# An antibody Fv against a stress-response A/B barrel protein

We start with an antibody Fv that sits across a helical face of its target and reaches onto an adjoining loop. The target is a stress-response A/B barrel domain-containing protein from Eubacteriales. Every structure and binding outcome here is a computed prediction, with no experimental measurement behind it.

Here is the target: MIRHIVMFKFKEEAEGRSKKENIDIAKKMFMELKNEITYIFKDEVKINSEEADSSNYDLIYIADFNNIEELNKYSVHPEHLKLVSFIKNVREERACIDFEI

And here is the starting design: VH: QVQLVQSGAEVKKPGASVKVSCKAFGYTFTYYGIHWVRQAPGQGLEWVGWINMEDGNTKYAQKFQGRVTMTRDTSISTAYMELSRLRSDDTAVYYCARLRAFELLKNKQVWGQGTMVTVSS VL: DIQMTQSPSSVSASVGDRVTIACRASQDIDEYLNWYQQRPGKAPQLLIYAADDLISGVPSRFSGSGSGTDFTLTINSLQPEDFATYYCQQWDNKITTFGGGTKLEIK

Binder residues carry H: for the heavy chain or L: for the light chain, while target residues have no prefix. Numbering runs sequentially along each chain and follows no antibody scheme.

In the middle of the interface, L:Tyr32 and L:Trp91 rest against Met31, and L:Tyr49 lies on Lys28. Around them, light-chain carboxylates pair with Lys27, Lys28, Lys34 and Lys46. The heavy chain holds Glu36 and Thr38 through CDR-H1 and CDR-H2, while CDR-H3 reaches Glu79, Lys82 and Phe86. We compare each design with the baseline, the best one so far, beginning with this Fv.

## Glu36 and the surrounding lysines

When introduced into this binder, H:Gly33Val + H:Asn52Lys + L:Tyr49Asp severely impairs predicted binding. In the baseline, H:Gly33 and H:Asn52 hydrogen-bond with Glu36, and L:Tyr49 touches Lys28 while hydrogen-bonding to Glu32. The mutant cannot be placed reliably, so we have no new contacts to inspect. An aspartate near Glu32 may be repelled, but any of the three mutations could be responsible.

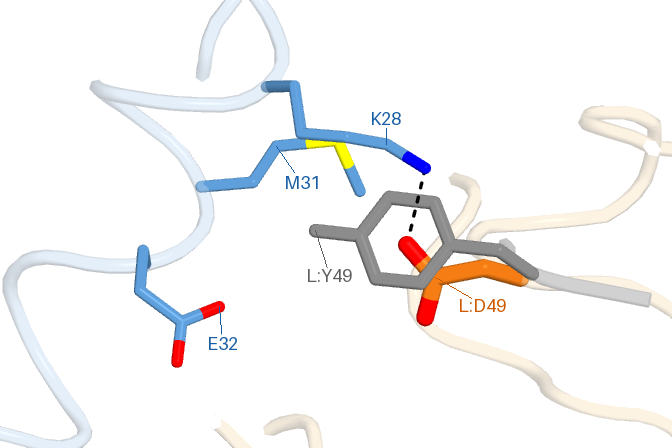
L:Tyr49Asp beside Lys28, Met31 and Glu32, with the old side chain in gray, the new one in orange and target residues in blue. The close-ups each come from a single predicted structure, whose polar contacts are dashed; only those that persist from model to model count as bonds in the text.

Should L:Asp30Glu be made, recognition of the target is expected to continue essentially unaltered. The longer side chain keeps the salt bridge to Lys46, suggesting that either acid can reach it. Elsewhere, H:Asn57 loses its hydrogen bond to Thr38. We stay with the starting design.

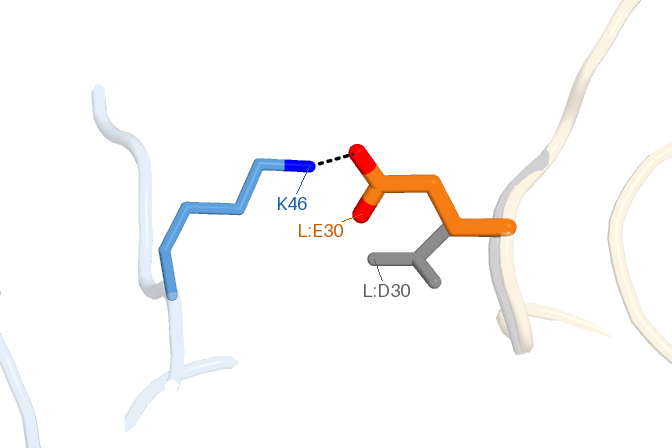
L:Asp30Glu near Lys46, with the old binder laid onto the new pose.

If H:Glu103Ser were made, binding would probably be about the same. Glutamate forms a salt bridge with Lys82, whereas the short serine finds no lasting partner. That bridge seems to contribute little, as often happens when water competes for both charges. The baseline stands.

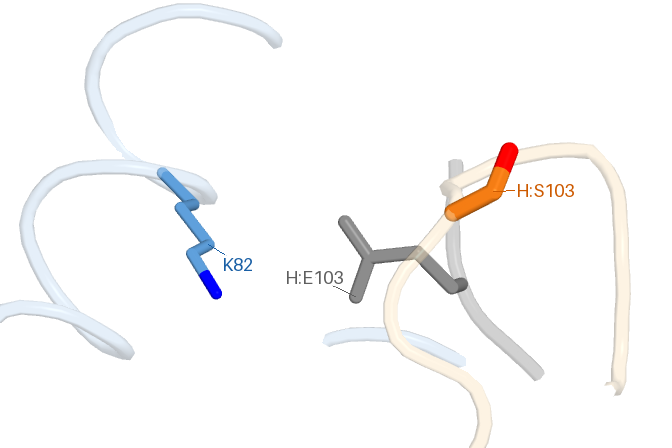
H:Glu103Ser shown with Lys82.

## The light chain around Met31 and Lys34

Think of H:Ala101Asn + L:Tyr32Phe + L:Asn93Tyr as a major downgrade to predicted binding. Beforehand, L:Tyr32 lies against Met31 and Lys34, while H:Ala101 and L:Asn93 only graze Glu32 and Asn35, respectively. Afterward, no dependable arrangement emerges. This design removes a hydroxyl and enlarges two side chains near the target, and we cannot separate those effects.

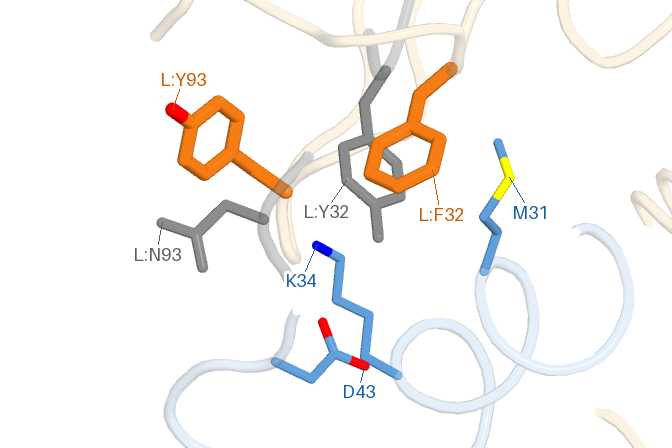
L:Tyr32Phe + L:Asn93Tyr with Met31, Lys34 and Asp43.

Next, H:Asn57Glu + L:Tyr32Trp: likely a far poorer binder than the baseline. The mutations replace an amide that hydrogen-bonds to Thr38 and the ring that covers Met31 and Lys34. Tryptophan may be too bulky, or the new charge unwelcome, but the modelled complex is too uncertain to tell us.

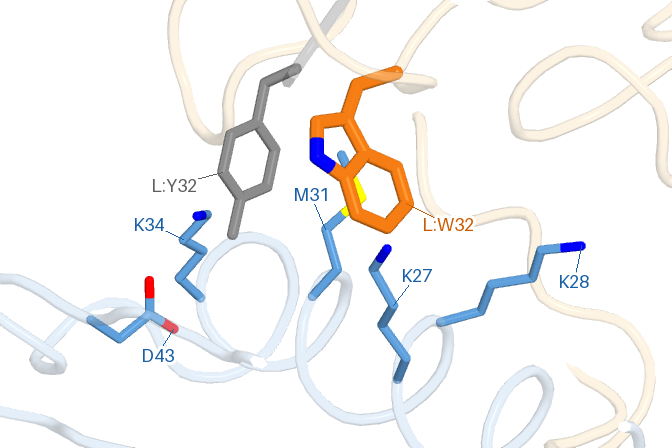
L:Tyr32Trp among Lys27, Lys28, Met31, Lys34 and Asp43.

When introduced on its own, L:Lys94Arg improves predicted binding. The lysine merely brushes Thr38. Arginine lies along Lys34 and Thr38 and hydrogen-bonds to the backbone of Lys34, Ile37, Thr38 and Ile40. Nearby, L:Tyr32 trades its packing against Lys34 for a hydrogen bond.

Notice that the charge is unchanged. Where a helix gives way to a loop, backbone carbonyls are often left available, and arginine's flat guanidinium group can donate to them over a wider span than lysine's amine. That geometry probably explains the gain, and this design becomes the baseline.

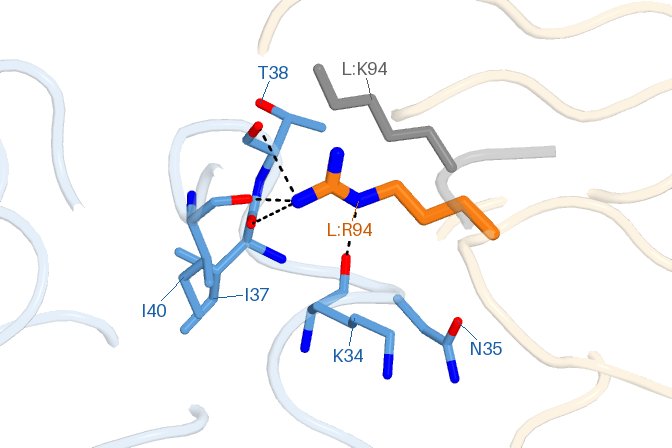
L:Lys94Arg with Lys34, Asn35, Ile37, Thr38 and Ile40.

## CDR-H3 and the loop around Thr38

Should H:Phe102Leu be made, predicted recognition will hold roughly steady. Phenylalanine touches Ile25, Lys28 and Met29, and leucine keeps the latter two, while L:Asp30 picks up a salt bridge to Lys27. The aromatic ring appears dispensable, but the baseline does not change.

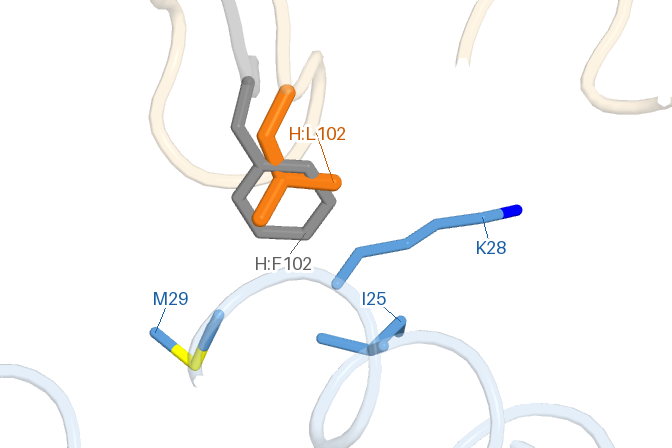
H:Phe102Leu beside Ile25, Lys28 and Met29.

If H:Asp55Arg + H:Arg100Ile + L:Arg94Lys were made, binding would probably be badly compromised. H:Asp55 hydrogen-bonds to Thr38, whereas its replacement leans on Tyr39 and brings a positive charge close to Lys73. H:Ile100 touches Glu32 and Glu36 but cannot reproduce arginine's salt bridges to Glu32 and Glu79. L:Lys94 still lies against the loop, yet bonds only to the backbone of Ile37. New hydrogen bonds from the CDR-H3 backbone to Glu32 apparently fail to compensate, and the damage may be shared among the mutations.

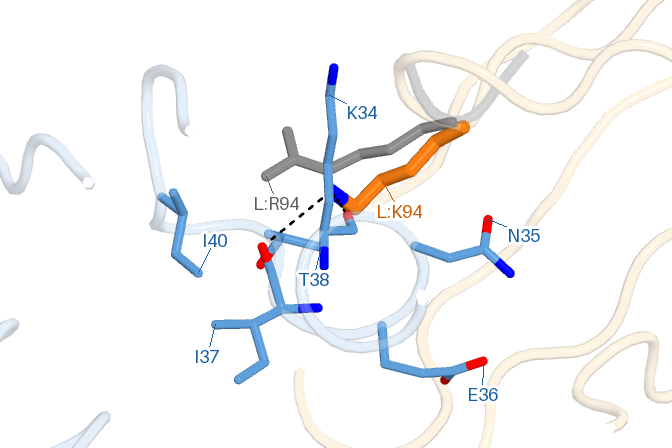
L:Arg94Lys with the stretch from Lys34 to Thr38, and Ile40.

Think of H:Gly33Ala + L:Arg94Lys as a large downgrade to computed binding. Alanine preserves glycine's backbone hydrogen bond to Glu36. The lysine, however, gives up the loop's backbone and settles on Phe41, while L:Tyr32 loses its hydrogen bond to Lys34 and L:Trp91 its contact with Glu32. This fits the earlier single comparison of lysine and arginine, although alanine may add a cost. We keep L:Arg94.

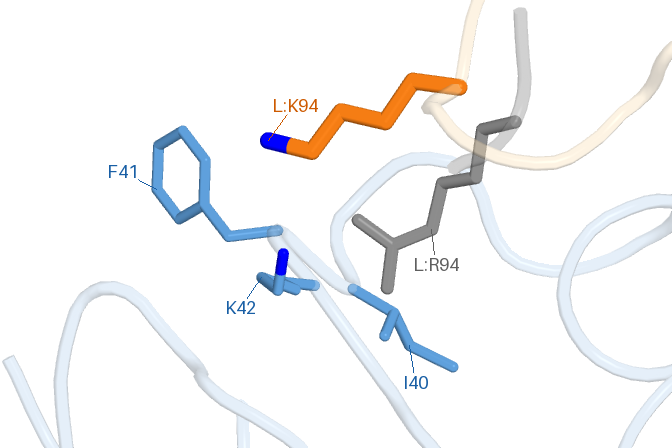
L:Arg94Lys near Ile40, Phe41 and Lys42, with the old binder superimposed on the new pose.

Now H:Phe102Asp + L:Asp92Lys: likely a better binder than the baseline. H:Asp102 abandons phenylalanine's contacts with Ile25, Lys28 and Met29 and only skims Lys82. L:Asp92 has just a marginal contact with Lys34 in this baseline, and its replacement has no consistent partner. The contacts do not explain the improvement. We carry both mutations forward without crediting either alone.

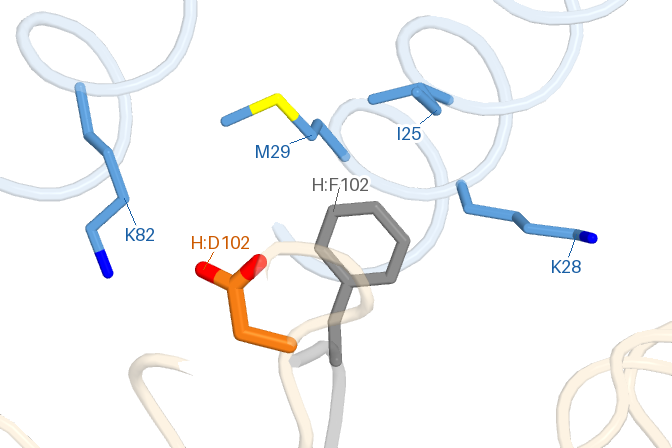
H:Phe102Asp with Ile25, Lys28, Met29 and Lys82.

## From Met31 to the end of its helix

When introduced into this new baseline, L:Tyr32Met impairs predicted binding. Both side chains contact Met31, but flexible methionine may cover it less effectively than a broad, rigid ring. L:Glu31 also ends up near the like-charged Asp24. Although L:Trp91 and L:Arg94 gain backbone hydrogen bonds to Asn35, these seem insufficient, and tyrosine stays.

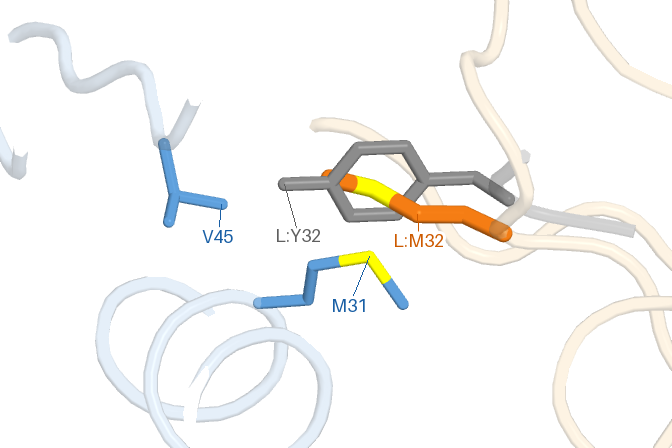
L:Tyr32Met beside Met31 and Val45.

Should H:Gly33Ser + H:Asn57Val + L:Asn93Thr be made, recognition is predicted to improve. Serine retains the backbone hydrogen bond to Glu36 and adds side-chain bonds to Glu36 and the backbone of Asn35. Valine rests on Thr38, as asparagine does in the baseline. L:Thr93 gives up a hydrogen bond to Lys34, but the backbone of neighbouring L:Lys92 gains one. A small hydroxyl suits this polar helix end and offers a plausible explanation, though serine is never tested alone. All three mutations enter the baseline.

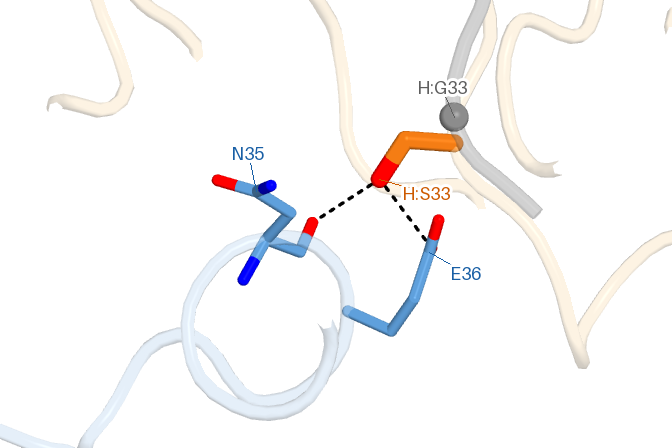
H:Gly33Ser with Asn35 and Glu36.

If H:Asn52His were made, binding would probably be little changed. Histidine preserves asparagine's bond to the Glu36 backbone and its contact with Thr38, and adds packing and a side-chain hydrogen bond with Glu36. Meanwhile H:Arg100 gains contact with Glu36, and H:Glu54 loses its bond to His77. Gains and losses may cancel, and we retain asparagine.

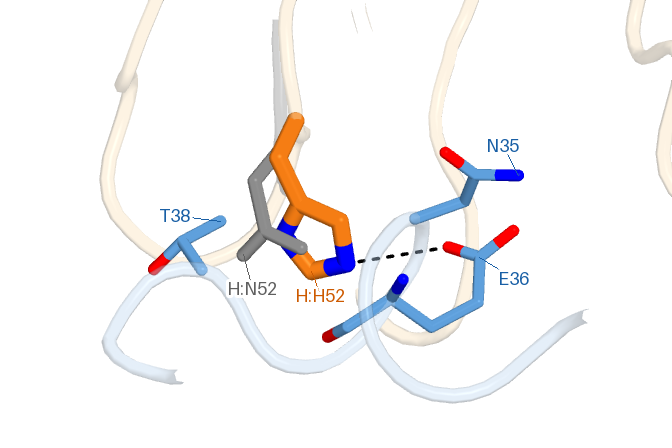
H:Asn52His beside Asn35, Glu36 and Thr38.

Think of H:Leu105Glu + L:Trp91His as a downgrade to modelled binding. Glutamate makes fuller contact with Lys82 than leucine does. Histidine loses tryptophan's coverage of Met31 and Glu32, and its backbone bonds to Lys34 as that of L:Lys92 lets go. Losing the large ring is a plausible cost, even with L:Ala50 now touching Met31, but the paired mutations leave the cause open.

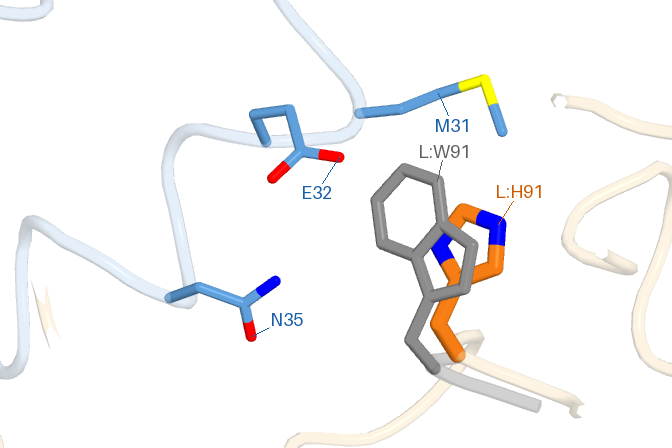
L:Trp91His with Met31, Glu32 and Asn35.

## The Lys28 patch, Phe86 and CDR-L3

Take H:Glu103Val in the binder: likely on par with the baseline. By now the glutamate has no stable target contact, while valine reaches Lys28 and Met29. H:Leu104 also meets Met29 and L:Asp30 pairs with Lys27, but L:Glu31 approaches Asp24. That repulsion may offset the added contacts, and the mutation is not kept.

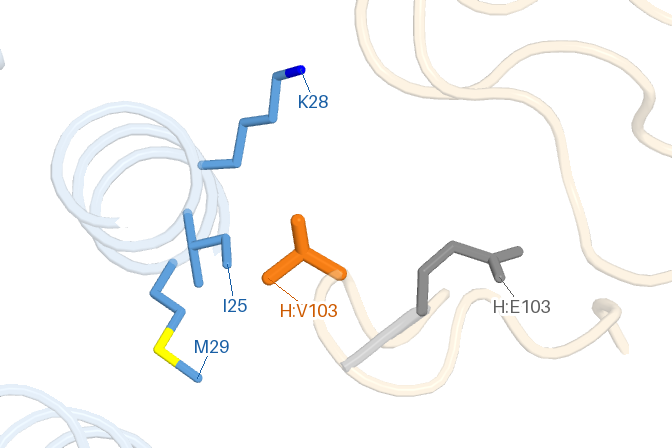
H:Glu103Val near Ile25, Lys28 and Met29.

When introduced into this binder, L:Asp53Tyr has no appreciable effect on predicted binding. Aspartate forms a salt bridge with Lys28 but sits close to Asp24. Tyrosine still lies against Lys28 and removes both the attraction and the repulsion, perhaps an even exchange. H:Leu105 also gains contact with Lys82. The baseline stays.

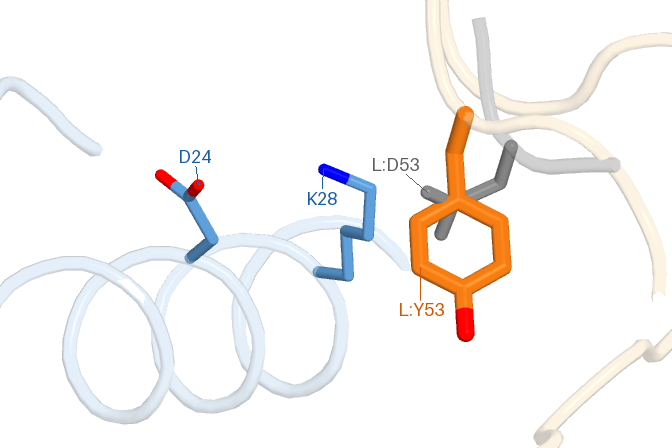
L:Asp53Tyr with Asp24 and Lys28.

Should H:Leu104Phe + L:Trp91Asn + L:Arg94Met be made, recognition is expected to deteriorate sharply. In the baseline, these positions hold Phe86, the Met31 and Glu32 surface, and the backbone around Thr38, respectively. The mutant yields no trustworthy bound structure. Methionine cannot supply arginine's side-chain hydrogen bonds, and asparagine lacks tryptophan's breadth, so several supports may fail together.

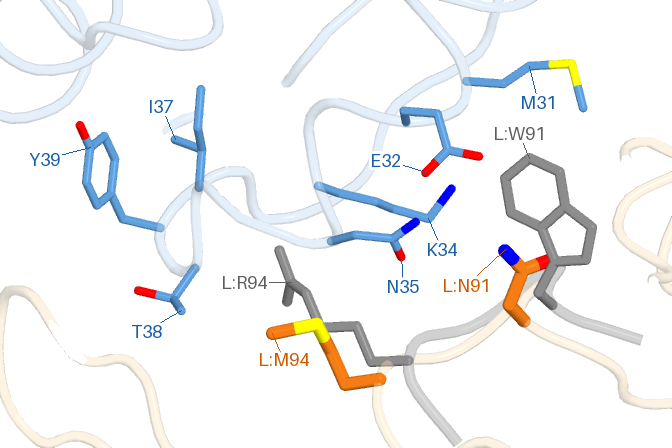
L:Arg94Met + L:Trp91Asn with Met31, Glu32, Lys34, Asn35, Ile37, Thr38 and Tyr39.

## The interface as a whole

The best design in this series carries H:Gly33Ser + H:Asn57Val + H:Phe102Asp + L:Asp92Lys + L:Asn93Thr + L:Lys94Arg. It is predicted to bind far better than the starting design, and its interface is modelled with confidence.

Here is its sequence: VH: QVQLVQSGAEVKKPGASVKVSCKAFGYTFTYYSIHWVRQAPGQGLEWVGWINMEDGVTKYAQKFQGRVTMTRDTSISTAYMELSRLRSDDTAVYYCARLRADELLKNKQVWGQGTMVTVSS VL: DIQMTQSPSSVSASVGDRVTIACRASQDIDEYLNWYQQRPGKAPQLLIYAADDLISGVPSRFSGSGSGTDFTLTINSLQPEDFATYYCQQWKTRITTFGGGTKLEIK

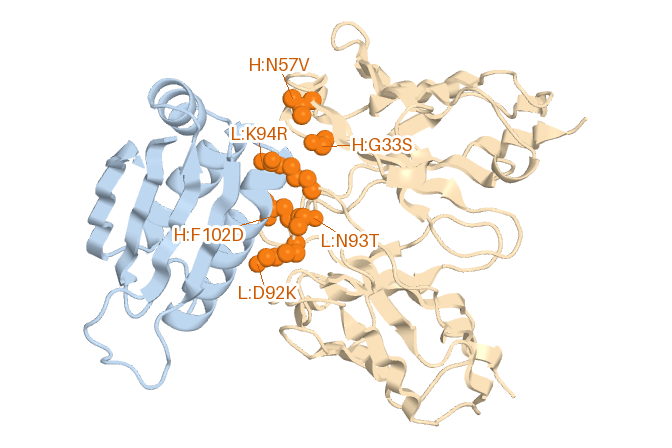
The whole final complex, with the target in pale blue, the binder in pale orange and side chains that differ from the start as orange spheres.

So what does this target want? The predictions most clearly favor L:Arg94, which donates hydrogen bonds to the backbone around Thr38. Its advantage is the only one isolated by a single mutation, and lysine's matching charge is no substitute. They also favor L:Tyr32 and L:Trp91 over Met31. Every design replacing either ring fares worse, though only L:Tyr32Met is tested alone.

At Asn35 and Glu36, the predictions favor compact hydrogen-bonding residues: H:Ser33, with the caveat that it arrives in company, and either H:Asn52 or H:His52. The best design also keeps H:Asp55 and H:Val57 against Thr38, H:Arg100 between Glu32 and Glu79, H:Leu104 on Phe86, L:Tyr49 on Lys28, and light-chain acids facing Lys27, Lys28 and Lys46, although their separate contributions are mostly untested.

There is more latitude at heavy-chain positions 102 and 103 and at light-chain position 53, where swapping a salt bridge or a hydrophobic contact need not change predicted binding. What the predictions advise against is shrinking the rings over Met31, or giving up the arginine that holds the backbone where the helix turns into a loop.